The starting design is a helical minibinder of 71 residues, set against a bacterial DNA-binding helix-turn-helix protein.

Target sequence: MDHYKKIAEAIQFIQKNAVFQPELDEIAKSVNLSPFHFQRLFTEWAGVSPKQFLQYLTLQNAKSILSKPRATLFDAAFEIGLSGTSRLHDLFVKIEGMTPGEFKNGGEKLKNLSQNLFFNHS

Starting binder: SSAEAIFELLIDIARAEELIEAAEAGDEGAIEQIELLIEYLEEEKEENPELSEKYEEQIEILEEFLEEQEQ

Predicted complex (target, then binder):
């Protein structure tokens, strides 16, 4: 409870700045904490690291881009702030368990149910 | 999955902070979106009992904000 305000501010910072792929020290600085203290507070509260959250957001942004019929893997990697398609590939495999090419060719339909429920409530 | 639920809650927290800022800046539509977000978070809390305290913490913040706006 004492640190919830800083955690919420950091979450917002990561969300707003995901395309810039901020490092831990940049995120911690945004809430006036040292990187070590910030990572400990965030991870103890959330159960996941700030880096894991940034990676999840980056993946969600990539999925949104790749859902467009003309989007290429190069376009997606560039737009989400990754250095290239091998980083995008590693991210997809790590979190989704499939390649970004496999996802673009229809894999998204297997995971649409929970996202549809979310959008229906927004 | 419970891992996905944690990440989705973090996204919802970012959304909540954004809506509070918009409402403070005079965006009347943000109040309605906060009400909808509260309803959504209440449903997610029931479906994710391991995260119940975290959901309650965010819900309480949003409800307190709405009460302040009625004054």
């Amino acid at each position: 409870m004492d640190h919830y305000k800083k955690i919420a501010e950091a979450i917002q910072f990561i969300q707003k700045n995901a395309v810039f792929q901020p490092e831990l020290d940049e995120i911690a600085k945004s809430v006036n904490l040292s990187p070590f203290h910030f990572q400990r507070l965030f991870t103890e509260w959330a159960g996941v690291s700030p880096k894991q959250f940034l990676q999840y957001l980056t993946l969600q942004n990539a999925k949104s881009i790749l859902s467009k019929p003309r989007a290429t893997l190069f376009d997606a990697a560039f737009e989400i702030g990754l250095s290239g398609t091998s980083r995008l590939h590693d991210l997809f495999v790590k979190i989704e368990g499939m390649t970004p090419g496999e996802f673009k060719n229809g894999g998204e339909k297997l995971k649409n149910l929970s996202q549809n429920l979310f959008f229906n409530h927004s | 999955s419970s891992a996905e639920a944690i990440f989705e809650l973090l996204i919802d927290i970012a959304r909540a902070e954004e809506l509070i800022e918009a409402a403070e800046a005079g965006d009347e539509g943000a109040i309605e979106q906060i009400e909808l977000l509260i309803e959504y978070l209440e449903e997610e809390k029931e479906e994710n009992p391991e995260l119940s305290e975290k959901y309650e913490e965010q819900i309480e913040i949003l409800e307190e904000f709405l009460e302040e706006q009625e004054q």

Binder helix 1 lays I6, F7, L10, I11 and I13 across a hydrophobic surface that includes target I11, F42, W45, V48, F53 and Y56. Further along, binder E21 pairs with target Q12 and K16, while helix 3 meets target Y4 and W45. All structures are computed, and each verdict on binding is a prediction from a modelled interface, not a measurement. Each trial makes swaps in the template, the best design so far.

## Trial 1: E4K

The predicted affinity of the E4K variant, set against the template, comes out about even. Either side chain only grazes target Y56, which may explain why reversing the charge matters little. The template stays.

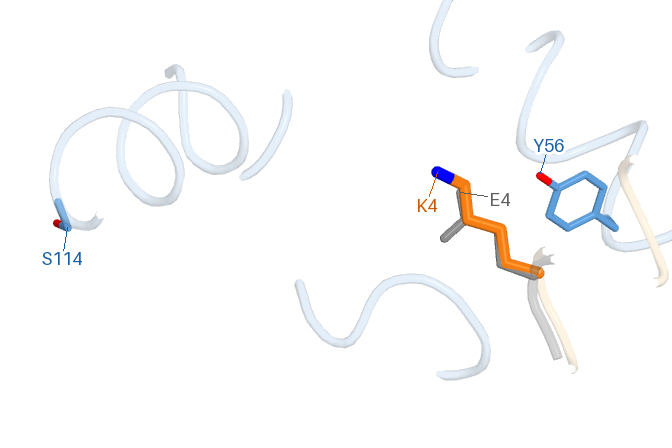
E4K beside target Y56 and S114, with the old side chain gray, the new one orange and target residues blue. Throughout, dashed lines are the polar contacts of just the one model drawn; only those that persist from model to model count as bonds in the text.

## Trial 2: K54L

Put simply, K54L is predicted to make the binder stick less tightly. Leucine still touches target W45 but cannot make lysine's hydrogen bond to its backbone. Contacts with target Y4, Q12 and Q15 also lapse elsewhere, so the cost may be distributed.

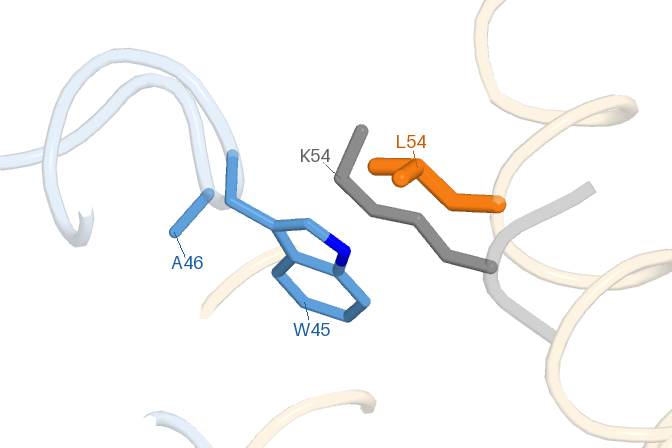
K54L with target W45 and A46.

## Trial 3: I13F

Modelled binding strength for I13F seems lower than for the template. The ring keeps target A8 and W45 and reaches Y4 and I7, but leaves target I11. Other helix 1 residues lose target Q12, Q15 and Y56 contacts, suggesting that the bulk unsettles the helix.

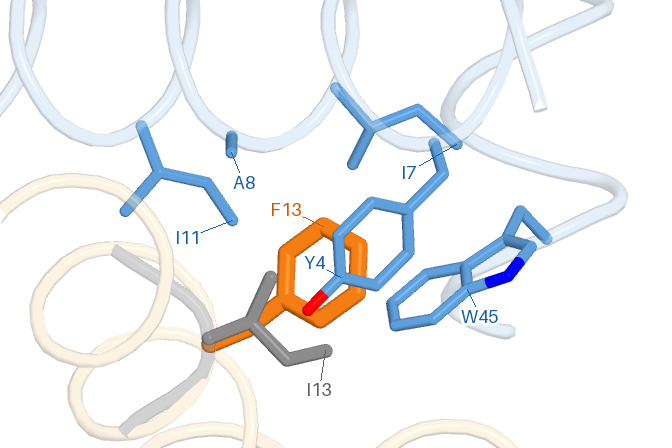
I13F with target Y4, I7, A8, I11 and W45, the old binder overlaid on the new pose.

## Trial 4: I6S

I6S appears to impair computed binding. Serine trades isoleucine's contact with target V48 for a hydrogen bond to the target's A46 backbone, and contacts with target Q15 and Y4 slip elsewhere. That bond alone is apparently insufficient compensation.

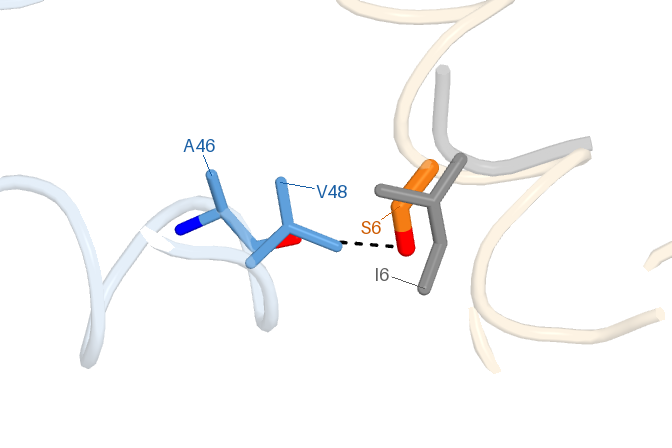
I6S with target A46 and V48.

## Trial 5: L10Q/D12N/Q33F/L36Q

Per the model, L10Q/D12N/Q33F/L36Q probably lowers affinity sharply, and the variant cannot be placed reliably. Of these binder residues, only L10 has steady target contacts in the template. A polar amide at that hydrophobic site is the likeliest cause, though it is not tested alone.

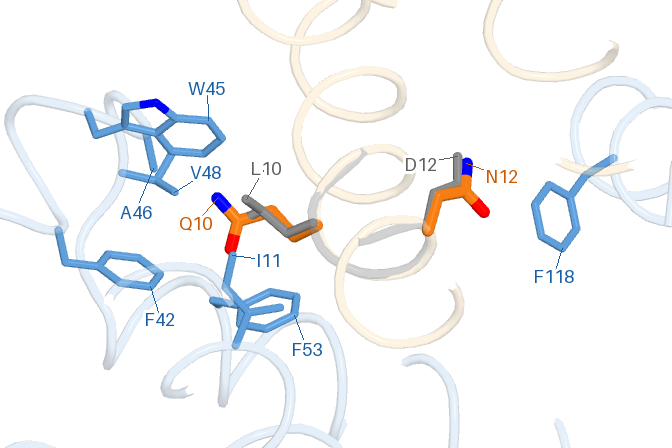
L10Q/D12N overlaid on the earlier pose, with target I11, F42, W45 and F53.

## Trial 6: I13V/E21I/K54G/I61L

By the model's reckoning, I13V/E21I/K54G/I61L is a far weaker binder than the template. Its placement is uncertain. The swaps remove the groups that bond to target Q12, K16 and W45, and glycine may destabilize helix 3, but these effects cannot be separated.

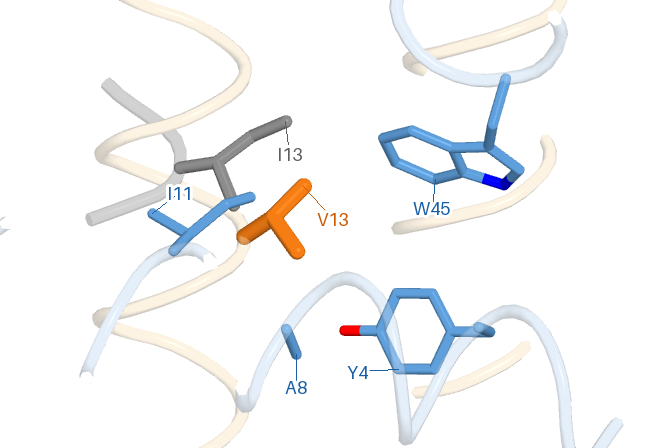
I13V with target Y4, A8, I11 and W45.

## Trial 7: L10Y

The predicted affinity of L10Y comes out far behind the template's, with no dependable binding arrangement. Leucine nestles among target I11, F42, W45, A46 and F53, a site that plausibly cannot accommodate tyrosine's larger ring or polar hydroxyl.

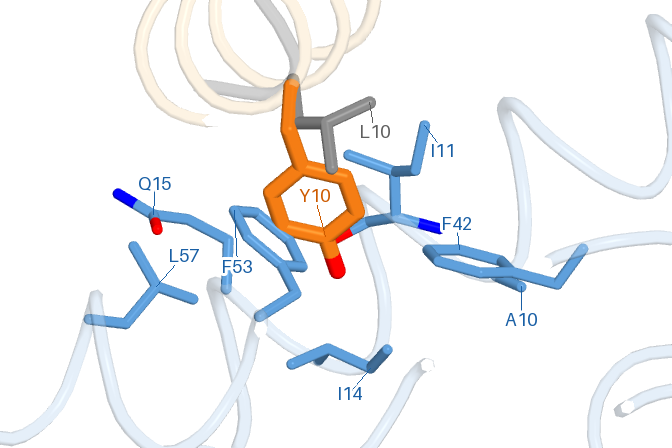
L10Y overlaid on the earlier pose, with target I11, I14, F42 and F53.

## Trial 8: A3L/I6R/A14L/I61S

Put simply, A3L/I6R/A14L/I61S is expected to make the binder stick more tightly, and the variant becomes the template. Binder L3 finds target F119, and L14 adds target Q12 to alanine's contacts with target I11 and Q15. Binder R6 exchanges target V48 for G47 and a hydrogen bond to the A46 backbone, while S61 touches target M1 as well as Y4.

Elsewhere, binder L9 and E57 engage target W45, although some contacts with target Y4 and L57 disappear. Broader hydrophobic coverage may help, but no single swap can take the credit.

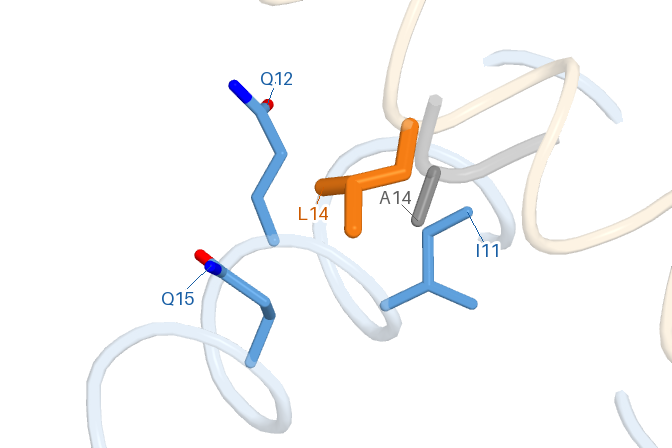
A14L with target I11, Q12 and Q15.

## Trial 9: L3E/F7V/L14F/E21R

Computed binding strength for L3E/F7V/L14F/E21R seems far lower than for the template. Binder V7 retains target F53 and Y56 but loses V48, Q52 and F119, and F14 loses target I11. Binder E3 trades target F119 for a hydrogen bond to Q52, while R21 brings positive charge near target K16. Both poorer packing and repulsion may contribute.

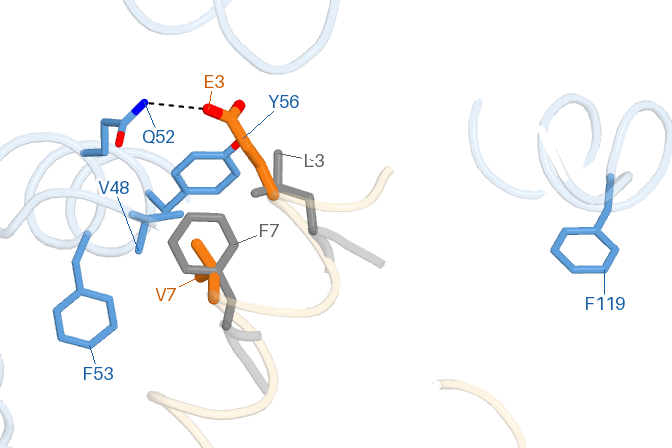
F7V/L3E with target V48, Q52, F53, Y56 and F119.

## Trial 10: R6Y

R6Y appears to impair modelled binding severely. Tyrosine rests against target A46 and G47 without arginine's hydrogen bond to the A46 backbone. That loss probably matters, though the contacts hardly explain so large a drop.

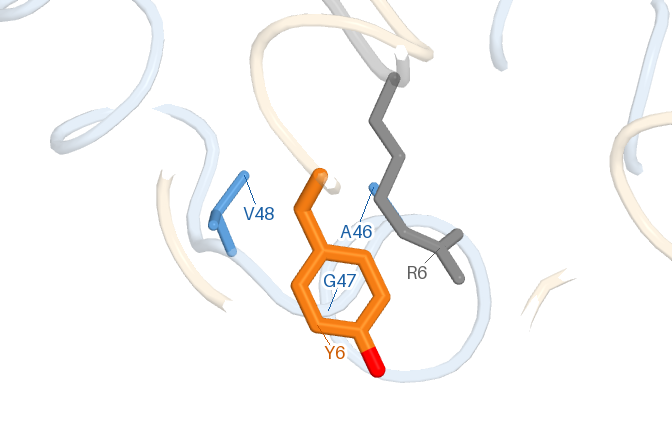
R6Y with target A46, G47 and V48.

## Trial 11: Q58A

Per the model, Q58A probably boosts affinity, and it is carried forward. Glutamine no longer hydrogen bonds to target Y4 in the template, and alanine preserves the remaining contact while binder E57 regains its own. A small, helix-favoring residue may let helix 3 settle better against the ring.

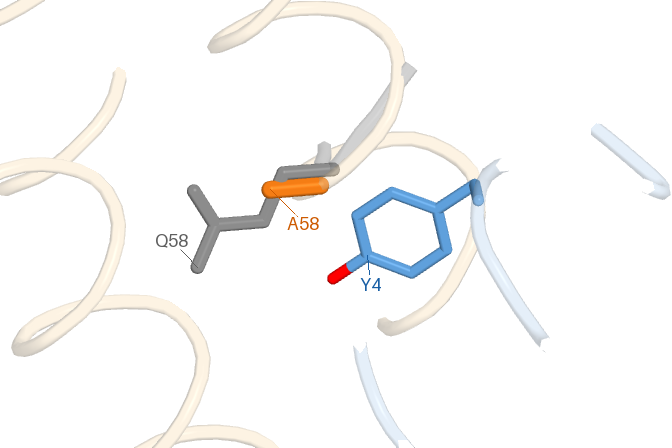
Q58A with target Y4.

## Trial 12: L10M/E57D/E60D/E64L

By the model's reckoning, L10M/E57D/E60D/E64L is a weaker binder than the template. Binder M10 keeps leucine's partners and adds target V48, which binder R6 loses. The shorter D57 still hydrogen bonds to target W45 but no longer lies against it. Binder positions 60 and 64 remain peripheral, and no single cause stands out.

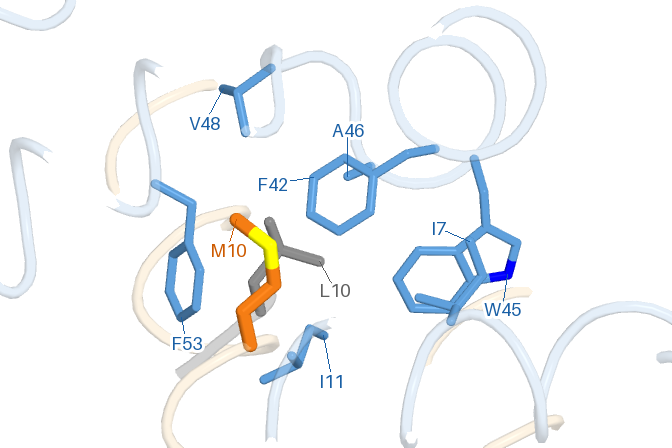
L10M with target I11, F42, A46, V48 and F53.

## Trial 13: I13V/E17P/E21Q/K54R

The predicted affinity of I13V/E17P/E21Q/K54R, set against the template, comes out far behind. Binder V13 loses target W45, P17 loses target A8, and Q21 gives up the bonds to target Q12 and K16, although R54 bonds to the target's W45 backbone. Proline within helix 1 and the lost salt bridge are both plausible causes.

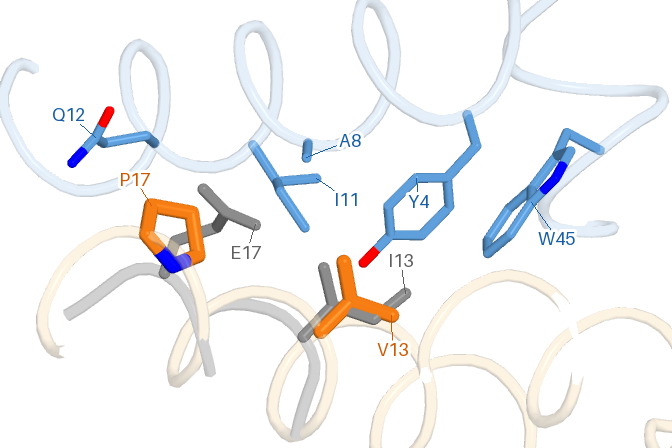
I13V/E17P with target Y4, A8, I11, Q12 and W45.

## Trial 14: I13V

Put simply, I13V alone is predicted to leave the binder sticking much as before. Valine loses target W45, but binder L10 picks it up, perhaps compensating, while binder E17 loses target Q12. The drops in trials 6 and 13 therefore probably depend on the accompanying swaps. The template keeps I13.

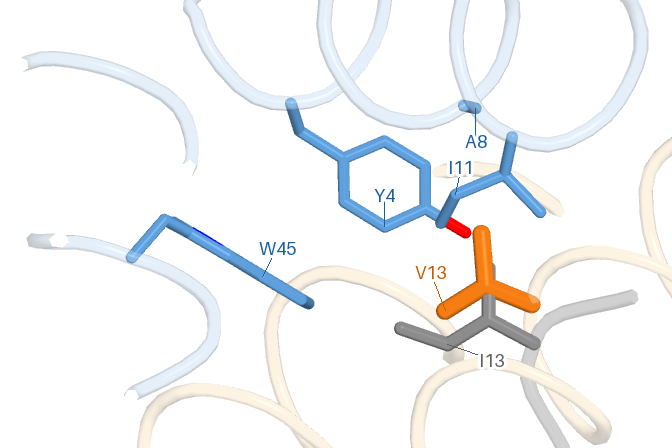
I13V with target Y4, A8, I11 and W45.

## Trial 15: R6N

Modelled binding strength for R6N seems level with the template, which keeps R6. Arginine here touches target G47 and V48 and bonds to the A46 backbone; asparagine loses only G47. The bond together with V48 contact, which neither serine nor tyrosine achieves, may matter more than charge.

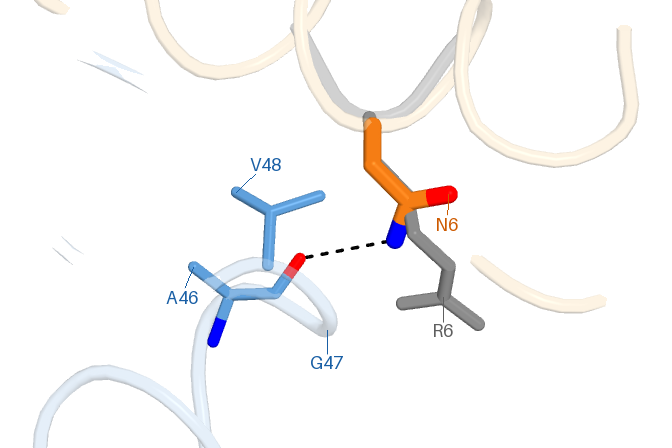
R6N with target A46, G47 and V48.

## Trial 16: F7L/L10I/E21F/S61K

F7L/L10I/E21F/S61K appears to impair predicted binding greatly, leaving no trustworthy placement. The swaps reshape the side chains facing target F53, remove the salt bridge to target K16 and put a charge beside target Y4. Their individual shares are unknown.

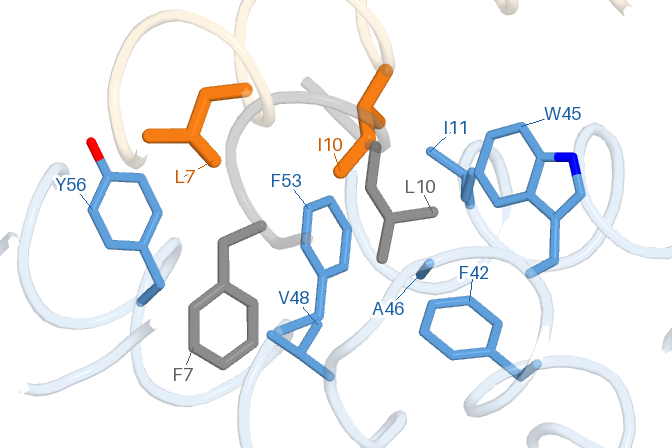
L10I/F7L with target I11, F42, V48, F53 and Y56.

## Trial 17: E17F

Per the model, E17F probably does not alter affinity much, and it is not kept. The ring retains target A8 and Q12 and adds Y4. This gain may be offset as binder I11 loses target Y56 and binder E21 loses its hydrogen bond to target Q12.

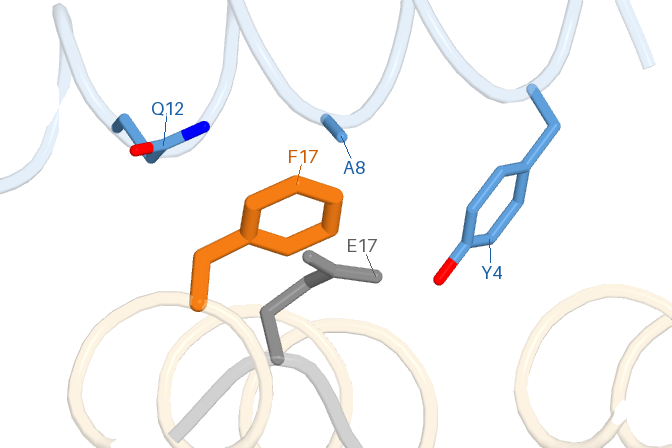
E17F with target Y4, A8 and Q12.

## What the target favors

The best design is the trial 11 variant, carrying A3L/I6R/A14L/Q58A/I61S. It is predicted to bind far better than the start, with a confidently modelled interface.

Final binder: SSLEARFELLIDILRAEELIEAAEAGDEGAIEQIELLIEYLEEEKEENPELSEKYEEAIESLEEFLEEQEQ

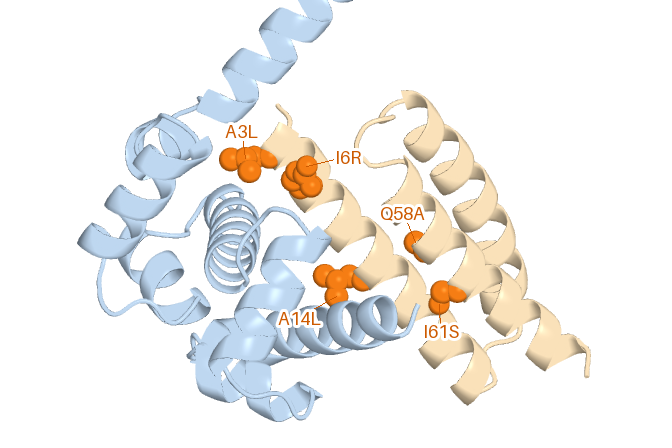
The final complex, with the target pale blue, the binder pale orange and side chains changed from the start as orange spheres.

The predictions favor a hydrophobic face on binder helix 1. F7 and I11 cover target F53 and Y56, L14 reaches target I11 and Q15, and L10 sits among target I11, F42 and F53. Every variant replacing L10 fares worse, though only tyrosine is tested alone. Binder position 13 accepts isoleucine or valine.

Around this core, the favored designs have arginine or asparagine at binder position 6, bonding to the target's A46 backbone, and glutamate at 21, facing target Q12 and K16. On helix 3, K54 and E57 hold target W45, while a small residue at 58 suits target Y4. Binder position 4 tolerates lysine, and 17 tolerates phenylalanine.

The predictions argue against aromatic rings at binder positions 6, 10 and 13, serine at 6 and leucine at 54. On the weaker evidence of combined swaps, they also discourage a smaller residue at 7, a polar one at 10, proline at 17 and loss of the negative charge at 21.